# Substitutions in a minibinder against an archaeal CBS domain-containing protein

Target sequence: MAKKMRAPVLLNHNMLVKEVMQTDLITAKFDTSLVDTIAILKEKGISGLVVLDNIGEFVGVVSALDIFKAVNEGDRVENLVVDDVMTPFTITIFHDASIADAALTMMENNIHRLVVTESPTSKKPVGIVTSTDLINNLI

Starting binder sequence: MTRKERMIKALRELIENGYARHEKRLKRLEEWQAEADEDDEEYLKALKDFEKIYDIDSEAFELQVAAQKEDIEELKKQ

Computed backbone of the complex, before any changes:
């Protein structure tokens, strides 16, 4: 009997995103200055932030690379805020989604992290799940 | 490009990429169903479990797209 591809069997399909996600979010408001944003990234030793609007709803992510691109393009740096440089509305995943869904979503979009929400329609972030979180929970 | 235009563009891309992703998942599921051997109990069980995951993800996807379309219309009003 020839072996079949075992893609559906490779993931722990009964684990949920909320079981493996990181819940200690470091965030910035969309109108935070670029200078203050850089300071947060340096102080926390991290490469990106979840961006929120004035009512705490998710509007995007900002990375060190986003900031570098904007600075390198020569705009007036002292007048830039996170909203000018962030990646708006990145892909999110529901906290009750399976880790299989998270893995497929990351592979299909060629990304390594997802912002996690309480429901498919919620804009309140509750965590971040990464490909490392998923690998740590495979078999 | 204005802030509004950037936000609308990003939401439209999410919706378009979401449909494309969902279509790929359905096609993949159909291929696995077509390759199923009635005597391969381990494969059939894994396929049945994936079918359940697919149904749950499809419901979440539909809700998410509806919310994203509402966000686009709200942004257009600003």
């Amino acid at each position: 009997m020839a072996k079949k591809m075992r893609a559906p069997v490779l993931l722990n399909h009964n684990m949920l995103v909320k079981e493996v996600m990181q819940t200690d979010l470091i965030t910035a408001k969309f109108d935070t200055s670029l200078v203050d944003t850089i300071a947060i990234l340096k102080e926390k030793g991290i490469s990106g932030l979840v961006v929120l609007d004035n009512i705490g709803e998710f509007v995007g992510v900002v990375s060190a690379l986003d900031i570098f691109k904007a600075v390198n393009e020569g705009d007036r740096v002292e007048n830039l805020v996170v909203d000018d440089v962030m990646t708006p509305f990145t892909i999110t995943i529901f906290h009750d989604a399976s880790i299989a869904d998270a893995a497929l979503t990351m592979m299909e979009n060629n990304i390594h992290r997802l912002v996690v929400t309480e429901s498919p329609t919620s804009k309140k972030p509750v965590g971040i799940v990464t490909s490392t979180d998923l690998i740590n929970n495979l078999i | 490009m204005t802030r509004k235009e950037r936000m609308i563009k990003a939401l439209r891309e999410l919706i378009e990429n979401g449909y494309a992703r969902h279509e790929k998942r359905l096609k993949r599921l159909e291929e696995w169903q077509a390759e199923a051997d009635e005597d391969d109990e381990e494969y059939l069980k894994a396929l049945k479990d994936f079918e359940k995951i697919y149904d749950i993800d499809s419901e979440a996807f539909e809700l998410q797209v509806a919310a994203q379309k509402e966000d686009i219309e709200e942004l257009k009003k600003q």

The target is a CBS domain-containing protein from Archaea. Helix 1 of the 78-residue binder runs from target Asp83 and the Pro88–Ile91 loop, past the Asp101–Glu108 helical stretch, to the target's N-terminal segment. Helix 2 meets that segment, the same target helix and the loop around Pro120.

Every structure and binding outcome here is computed, and none is measured. Each round tests a binder substitution against the parent sequence, the best design so far.

## Round 1: p.Met7Trp

Binder Met7, in helix 1, rests against target Pro88 and Phe89. Variant p.Met7Trp behaves in prediction as a greatly improved binder and becomes the parent sequence. Trp7 touches target Phe30, Val59, Asp83, Met86 and Phe89 and hydrogen-bonds to Asp83. The indole probably fills a largely hydrophobic patch that methionine cannot span.

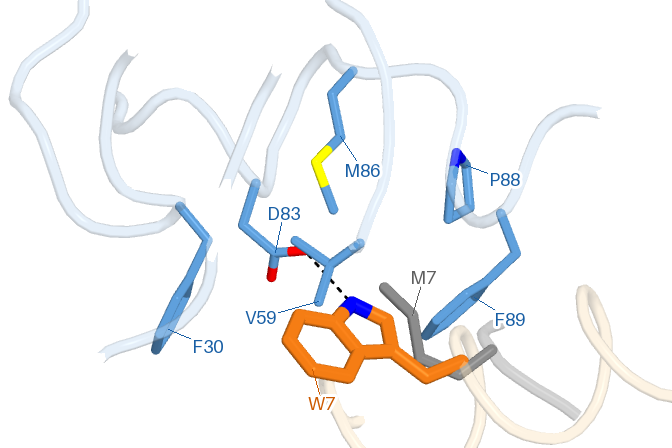
Substitution p.Met7Trp, with the old side chain gray, the new one orange, and target Phe30, Val59, Asp83, Met86, Pro88 and Phe89 blue. Each close-up shows one of several predicted models, with close polar atoms joined by dashes; the text goes by what most predictions agree on, which may be fewer bonds.

## Round 2: p.Trp7Arg

Arginine replaces the tryptophan covering that patch. The substitution is predicted to compromise affinity, so Trp7 stays. Arg7 forms a salt bridge with target Asp83 and still meets Phe89, but charge pairing apparently cannot repay the packing lost at Phe30, Val59 and Met86.

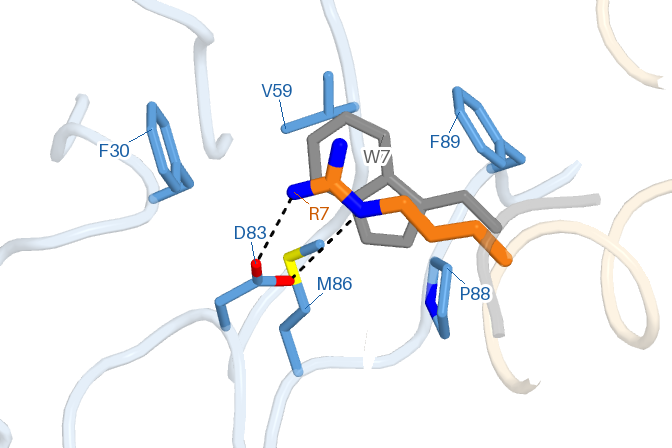
Substitution p.Trp7Arg among target Phe30, Val59, Asp83, Met86 and Phe89.

## Round 3: p.Trp32Phe

Binder Trp32, late in helix 1, lies along target Met5 through Pro8. One would expect the p.Trp32Phe variant to bind about as tightly as the parent sequence, which is retained. Phe32 keeps contact with target Arg6 and Ala7, suggesting that a smaller aromatic ring suffices.

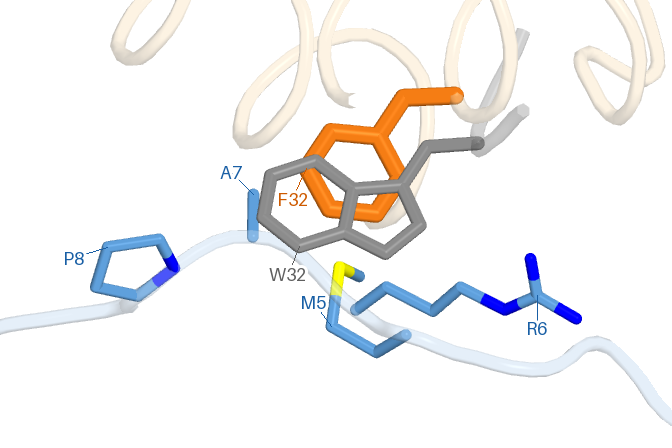
Substitution p.Trp32Phe beside target Met5, Arg6, Ala7 and Pro8.

## Round 4: p.Asp57Phe

Binder Asp57, in helix 2, sits near the like charge of target Asp101. With p.Asp57Phe, predicted binding ends up far worse, and the change is dropped. The complex cannot be modelled reliably. Although the charge repulsion is removed, a bulky nonpolar ring may fit poorly beside the target carboxylate.

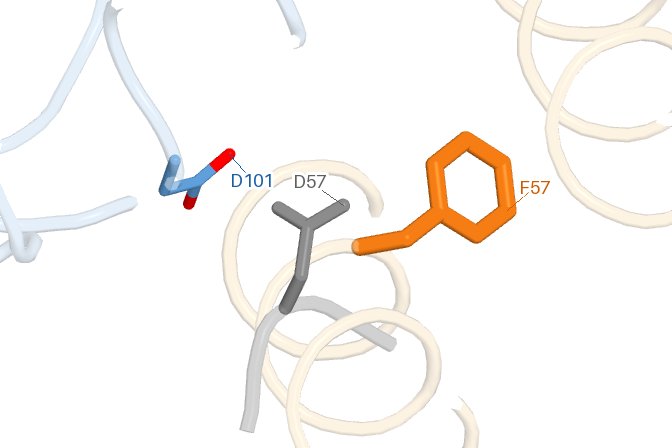
Substitution p.Asp57Phe overlaid on the parent's pose near target Asp101.

## Round 5: p.Arg6Met

Binder Arg6, in helix 1, forms a salt bridge with target Asp83. The computed verdict on p.Arg6Met is a large loss of affinity, so arginine stays. No dependable binding arrangement emerges, plausibly because methionine offers length without the positive charge.

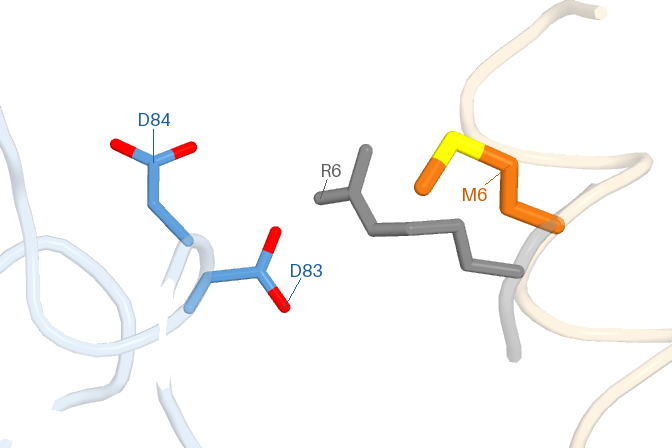
Substitution p.Arg6Met overlaid on the parent's pose near target Asp83 and Asp84.

## Round 6: p.Arg6Phe

Phenylalanine now replaces the same partner of target Asp83. The predicted consequence for complex formation is a large loss, and Arg6 is kept. The binder's placement is again uncertain. Since neither a flexible nor an aromatic hydrophobe serves, the salt bridge probably matters.

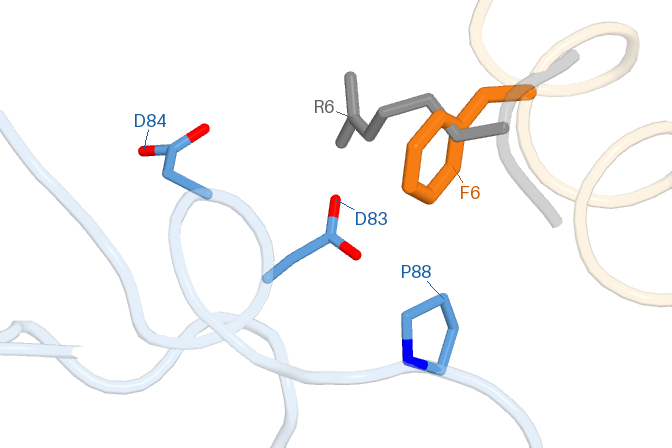
Substitution p.Arg6Phe overlaid on the parent's pose near target Asp83, Asp84 and Pro88.

## Round 7: p.Ile53Gly

Binder Ile53, in helix 2, touches target Asp101. Variant p.Ile53Gly is modelled as equivalent to the parent sequence and is not adopted. Gly53 makes no persistent target contact, which suggests that isoleucine contributes little here.

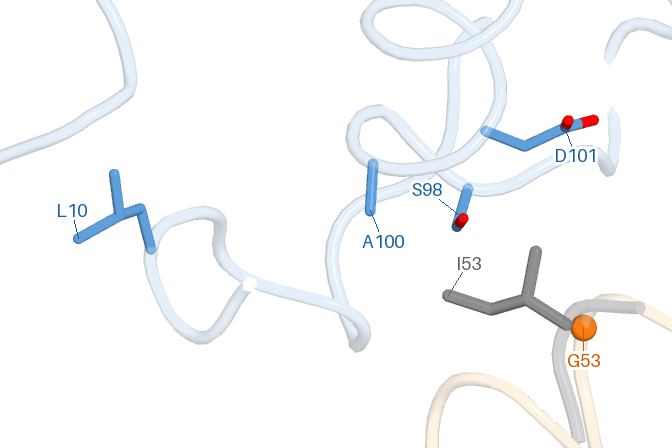
Substitution p.Ile53Gly facing target Leu10, Ser98, Ala100 and Asp101.

## Round 8: p.Leu14Gln

Binder Leu14, in helix 1, nestles against target Phe89 and Ile91. The p.Leu14Gln substitution severely compromises predicted affinity and is discarded. There is no trustworthy complex to inspect, but a polar amide is probably costly to bury against these hydrophobic residues.

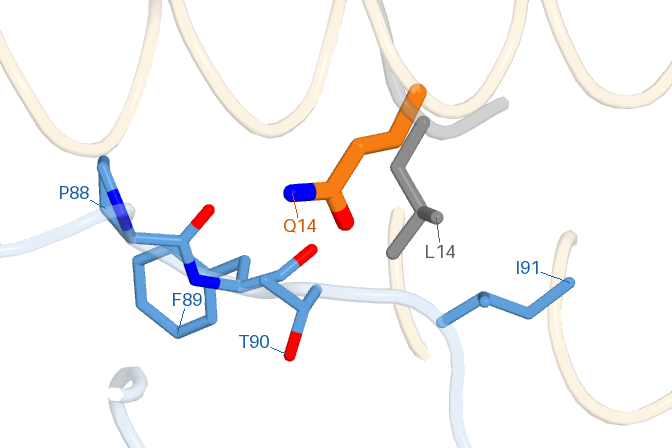
Substitution p.Leu14Gln overlaid on the parent's pose along target Pro88 through Ile91.

## Round 9: p.Arg3Ala

Binder Arg3, early in helix 1, leans on target Phe30 and Asp83. One would expect the p.Arg3Ala variant to bind far more weakly, so Arg3 remains. The variant has no well-defined position on the target. Alanine is presumably too short to cover the edge of the patch occupied by binder Trp7.

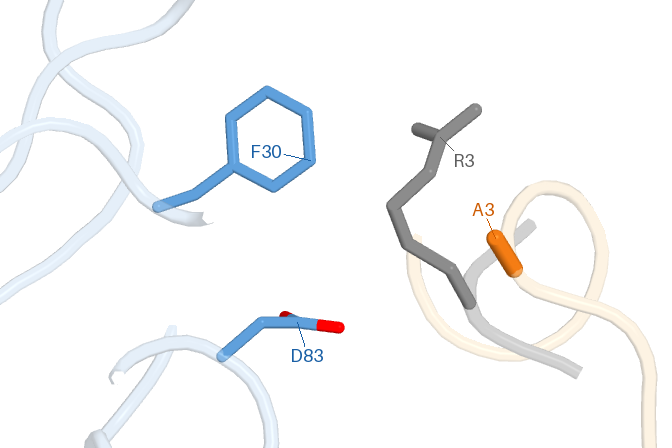
Substitution p.Arg3Ala overlaid on the parent's pose near target Phe30 and Asp83.

## Round 10: p.Ile53Met

Methionine replaces binder Ile53 at its contact with target Asp101. The design ends up binding better in prediction and becomes the parent sequence. Met53 also touches Asp101, so the contacts do not explain the gain. An unbranched, flexible chain may simply settle better into the helix and against the target.

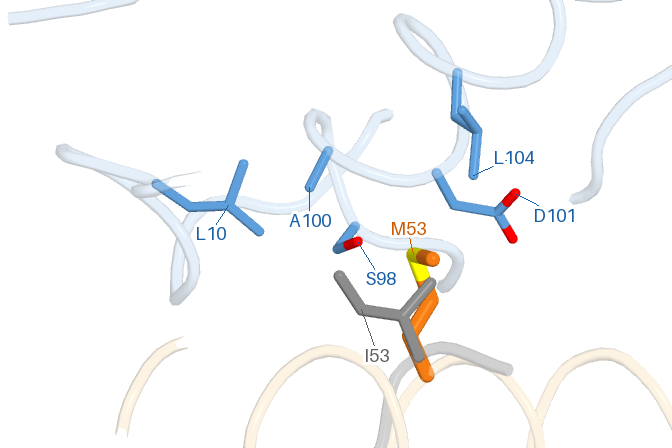
Substitution p.Ile53Met facing target Leu10, Ala100, Asp101 and Leu104.

## Round 11: p.Arg28Ile

Binder Arg28, in helix 1, forms a salt bridge with target Glu108. The computed verdict on p.Arg28Ile is no real difference, and the parent sequence stands. Ile28 has no lasting target contact. The bridge may be dispensable because binder Arg21 and Arg25 also pair with Glu108.

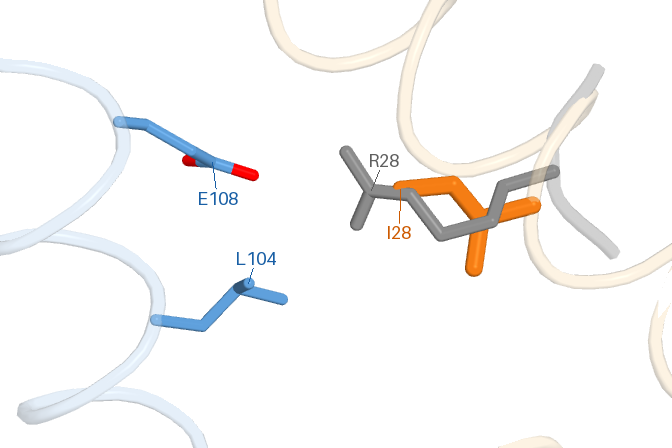
Substitution p.Arg28Ile near target Leu104 and Glu108.

## Round 12: p.Phe50Tyr

Binder Phe50, in helix 2, rests on target Leu104. The predicted consequence of p.Phe50Tyr for complex formation is negligible, and Phe50 stays. Tyr50 meets target Pro8 instead, perhaps trading one hydrophobic contact for a comparable one.

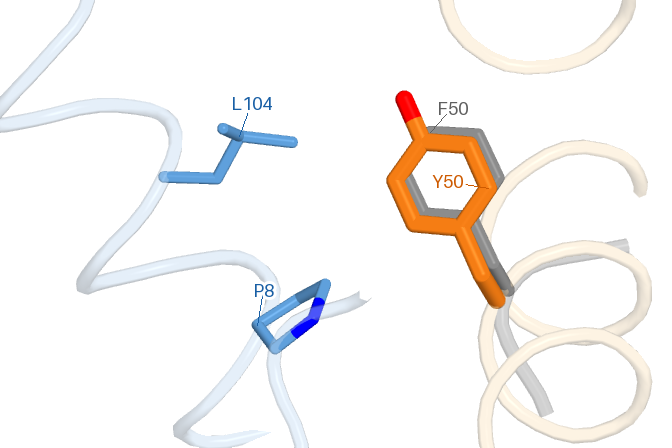
Substitution p.Phe50Tyr with target Pro8 and Leu104.

## Round 13: p.Trp32Met

In the current parent sequence, Trp32 covers target Arg6, Ala7 and Pro8. Variant p.Trp32Met behaves in prediction as a badly compromised binder and is rejected. Met32 has no stable hold on the target. Farther along, binder Leu14 gains target Thr90, but binder Trp7 loses packing against Phe30 and Asp83. An aromatic ring at position 32 may therefore help seat the whole helix.

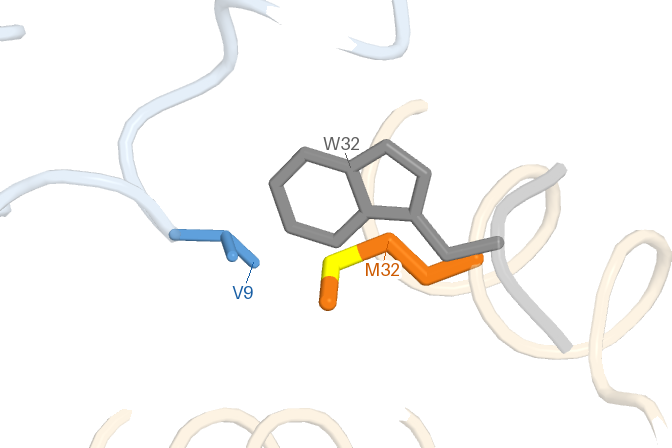
Substitution p.Trp32Met near target Val9, with the parent binder overlaid on the new pose.

## Round 14: p.Asp40Ile

Binder Asp40, in the loop between the helices, forms a salt bridge with target Arg6. The p.Asp40Ile substitution sharply reduces predicted affinity and is not kept. No convincing complex is obtained. Losing the charge pair could be responsible, as could straining the turn with a branched hydrophobe.

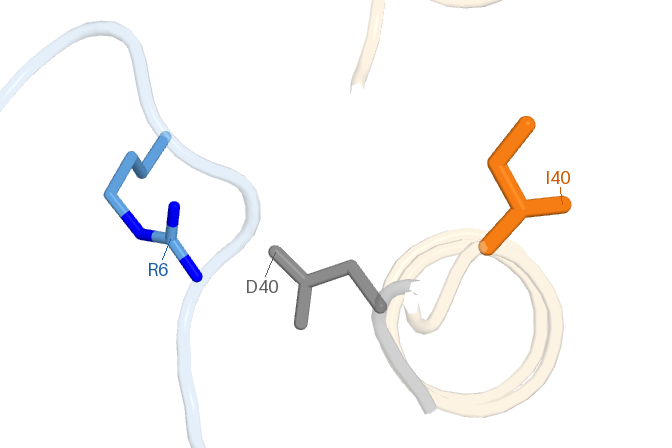
Substitution p.Asp40Ile overlaid on the parent's pose near target Arg6.

## Round 15: p.Asp57Gln

Glutamine replaces binder Asp57, which still lies close to the negative charge of target Asp101. One would expect this variant to bind more tightly, and it becomes the parent sequence. Gln57 packs against Asp101, although binder Arg28 loses its bridge to target Glu108 and binder Trp32 parts from target Arg6. The neutral amide probably relieves repulsion while remaining, unlike phenylalanine, a suitable neighbour for a carboxylate.

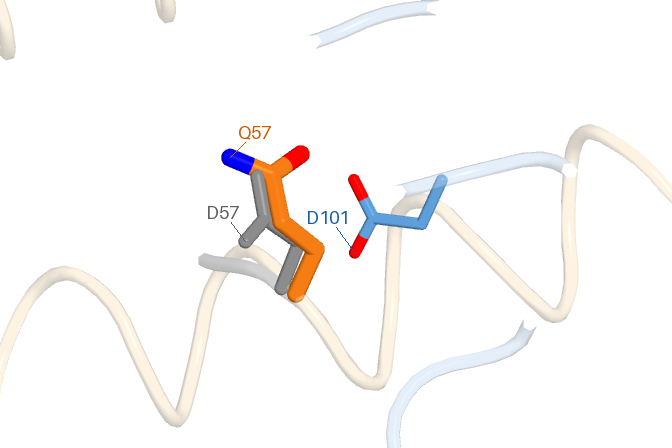
Substitution p.Asp57Gln beside target Asp101.

## Round 16: p.Trp32Met

This substitution recurs in the Gln57 background, where binder Trp32 touches target Ala7 and Pro8. Modelled binding ends up far worse, so Trp32 stays. Met32 again finds no consistent partner. Binder Trp7 keeps its contacts this time, pointing to the missing ring itself as the likely common cause.

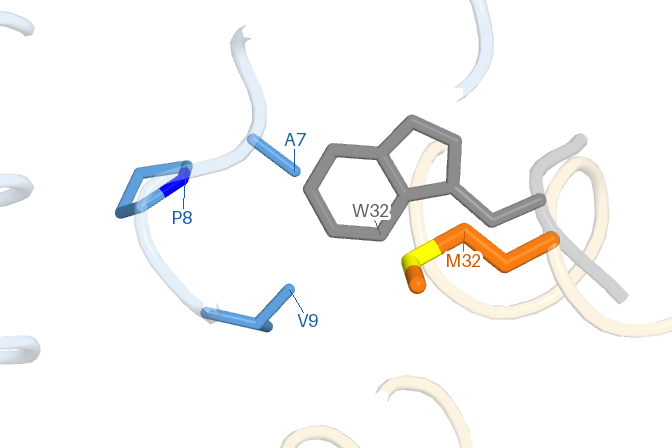
Substitution p.Trp32Met beside target Ala7, Pro8 and Val9.

## Round 17: p.Asp49Phe

Binder Asp49, in helix 2, lies against target His13. The computed verdict on p.Asp49Phe is essentially unchanged affinity, and Asp49 is retained. Phe49 reaches target Asn12, Asn14 and Ala100. Among other shifts, binder Arg28 regains target Glu108 while binder Ala60 leaves target Phe94, so gains and losses may cancel.

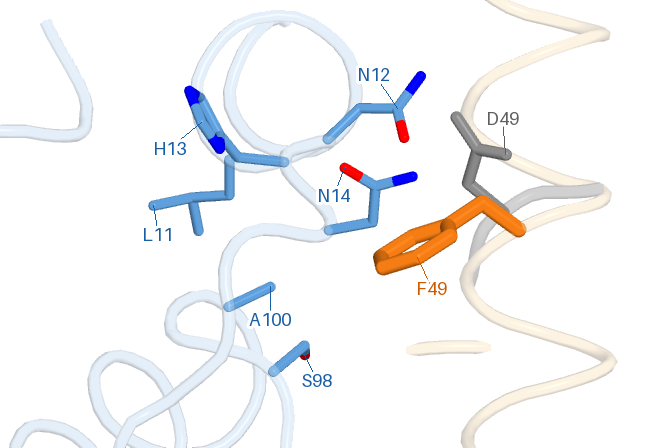
Substitution p.Asp49Phe near target Asn12, His13, Asn14 and Ala100.

## The design with p.Met7Trp, p.Ile53Met and p.Asp57Gln

The best design overall carries these three substitutions. It is predicted to bind far better than the starting binder, and its interface is modelled with confidence.

Final binder sequence: MTRKERWIKALRELIENGYARHEKRLKRLEEWQAEADEDDEEYLKALKDFEKMYDIQSEAFELQVAAQKEDIEELKKQ

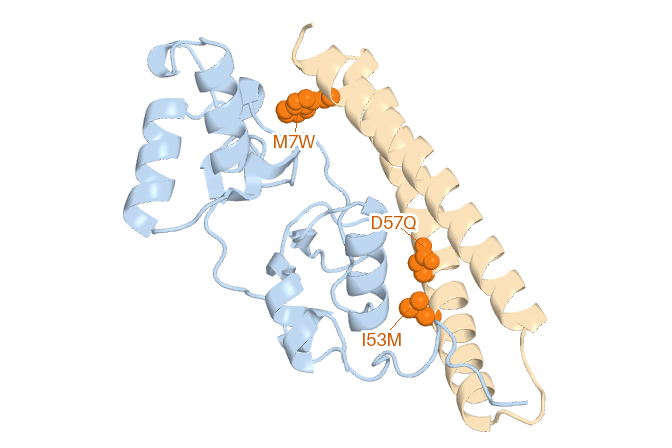
The whole final complex, with the target pale blue, the binder pale orange and side chains that differ from the start as orange spheres.

## What the target asks of a binder

The predictions favor a hydrophobic anchor on helix 1. Binder Trp7 covers the target patch around Phe30, Met86 and Phe89, with binder Leu14 against target Phe89 and Ile91. Binder Arg3 and Arg6 flank this anchor at target Asp83. Toward the target's N-terminal segment, the predictions favor an aromatic ring at binder position 32 and aspartate at loop position 40.

Opposite target Asp101, they favor flexible methionine at binder position 53 and neutral, polar glutamine at 57. In the final model, Met53 also reaches target His13, Ala100 and Leu104. Binder positions 28, 49 and 50 tolerate the substitutions tried, without predicted benefit.

The changes to avoid, on these predictions, are arginine at 7, glutamine at 14, shortening Arg3 to alanine, hydrophobic replacements for binder Arg6 or Asp40, loss of the ring at 32, and either a negative charge or a bulky nonpolar ring at 57.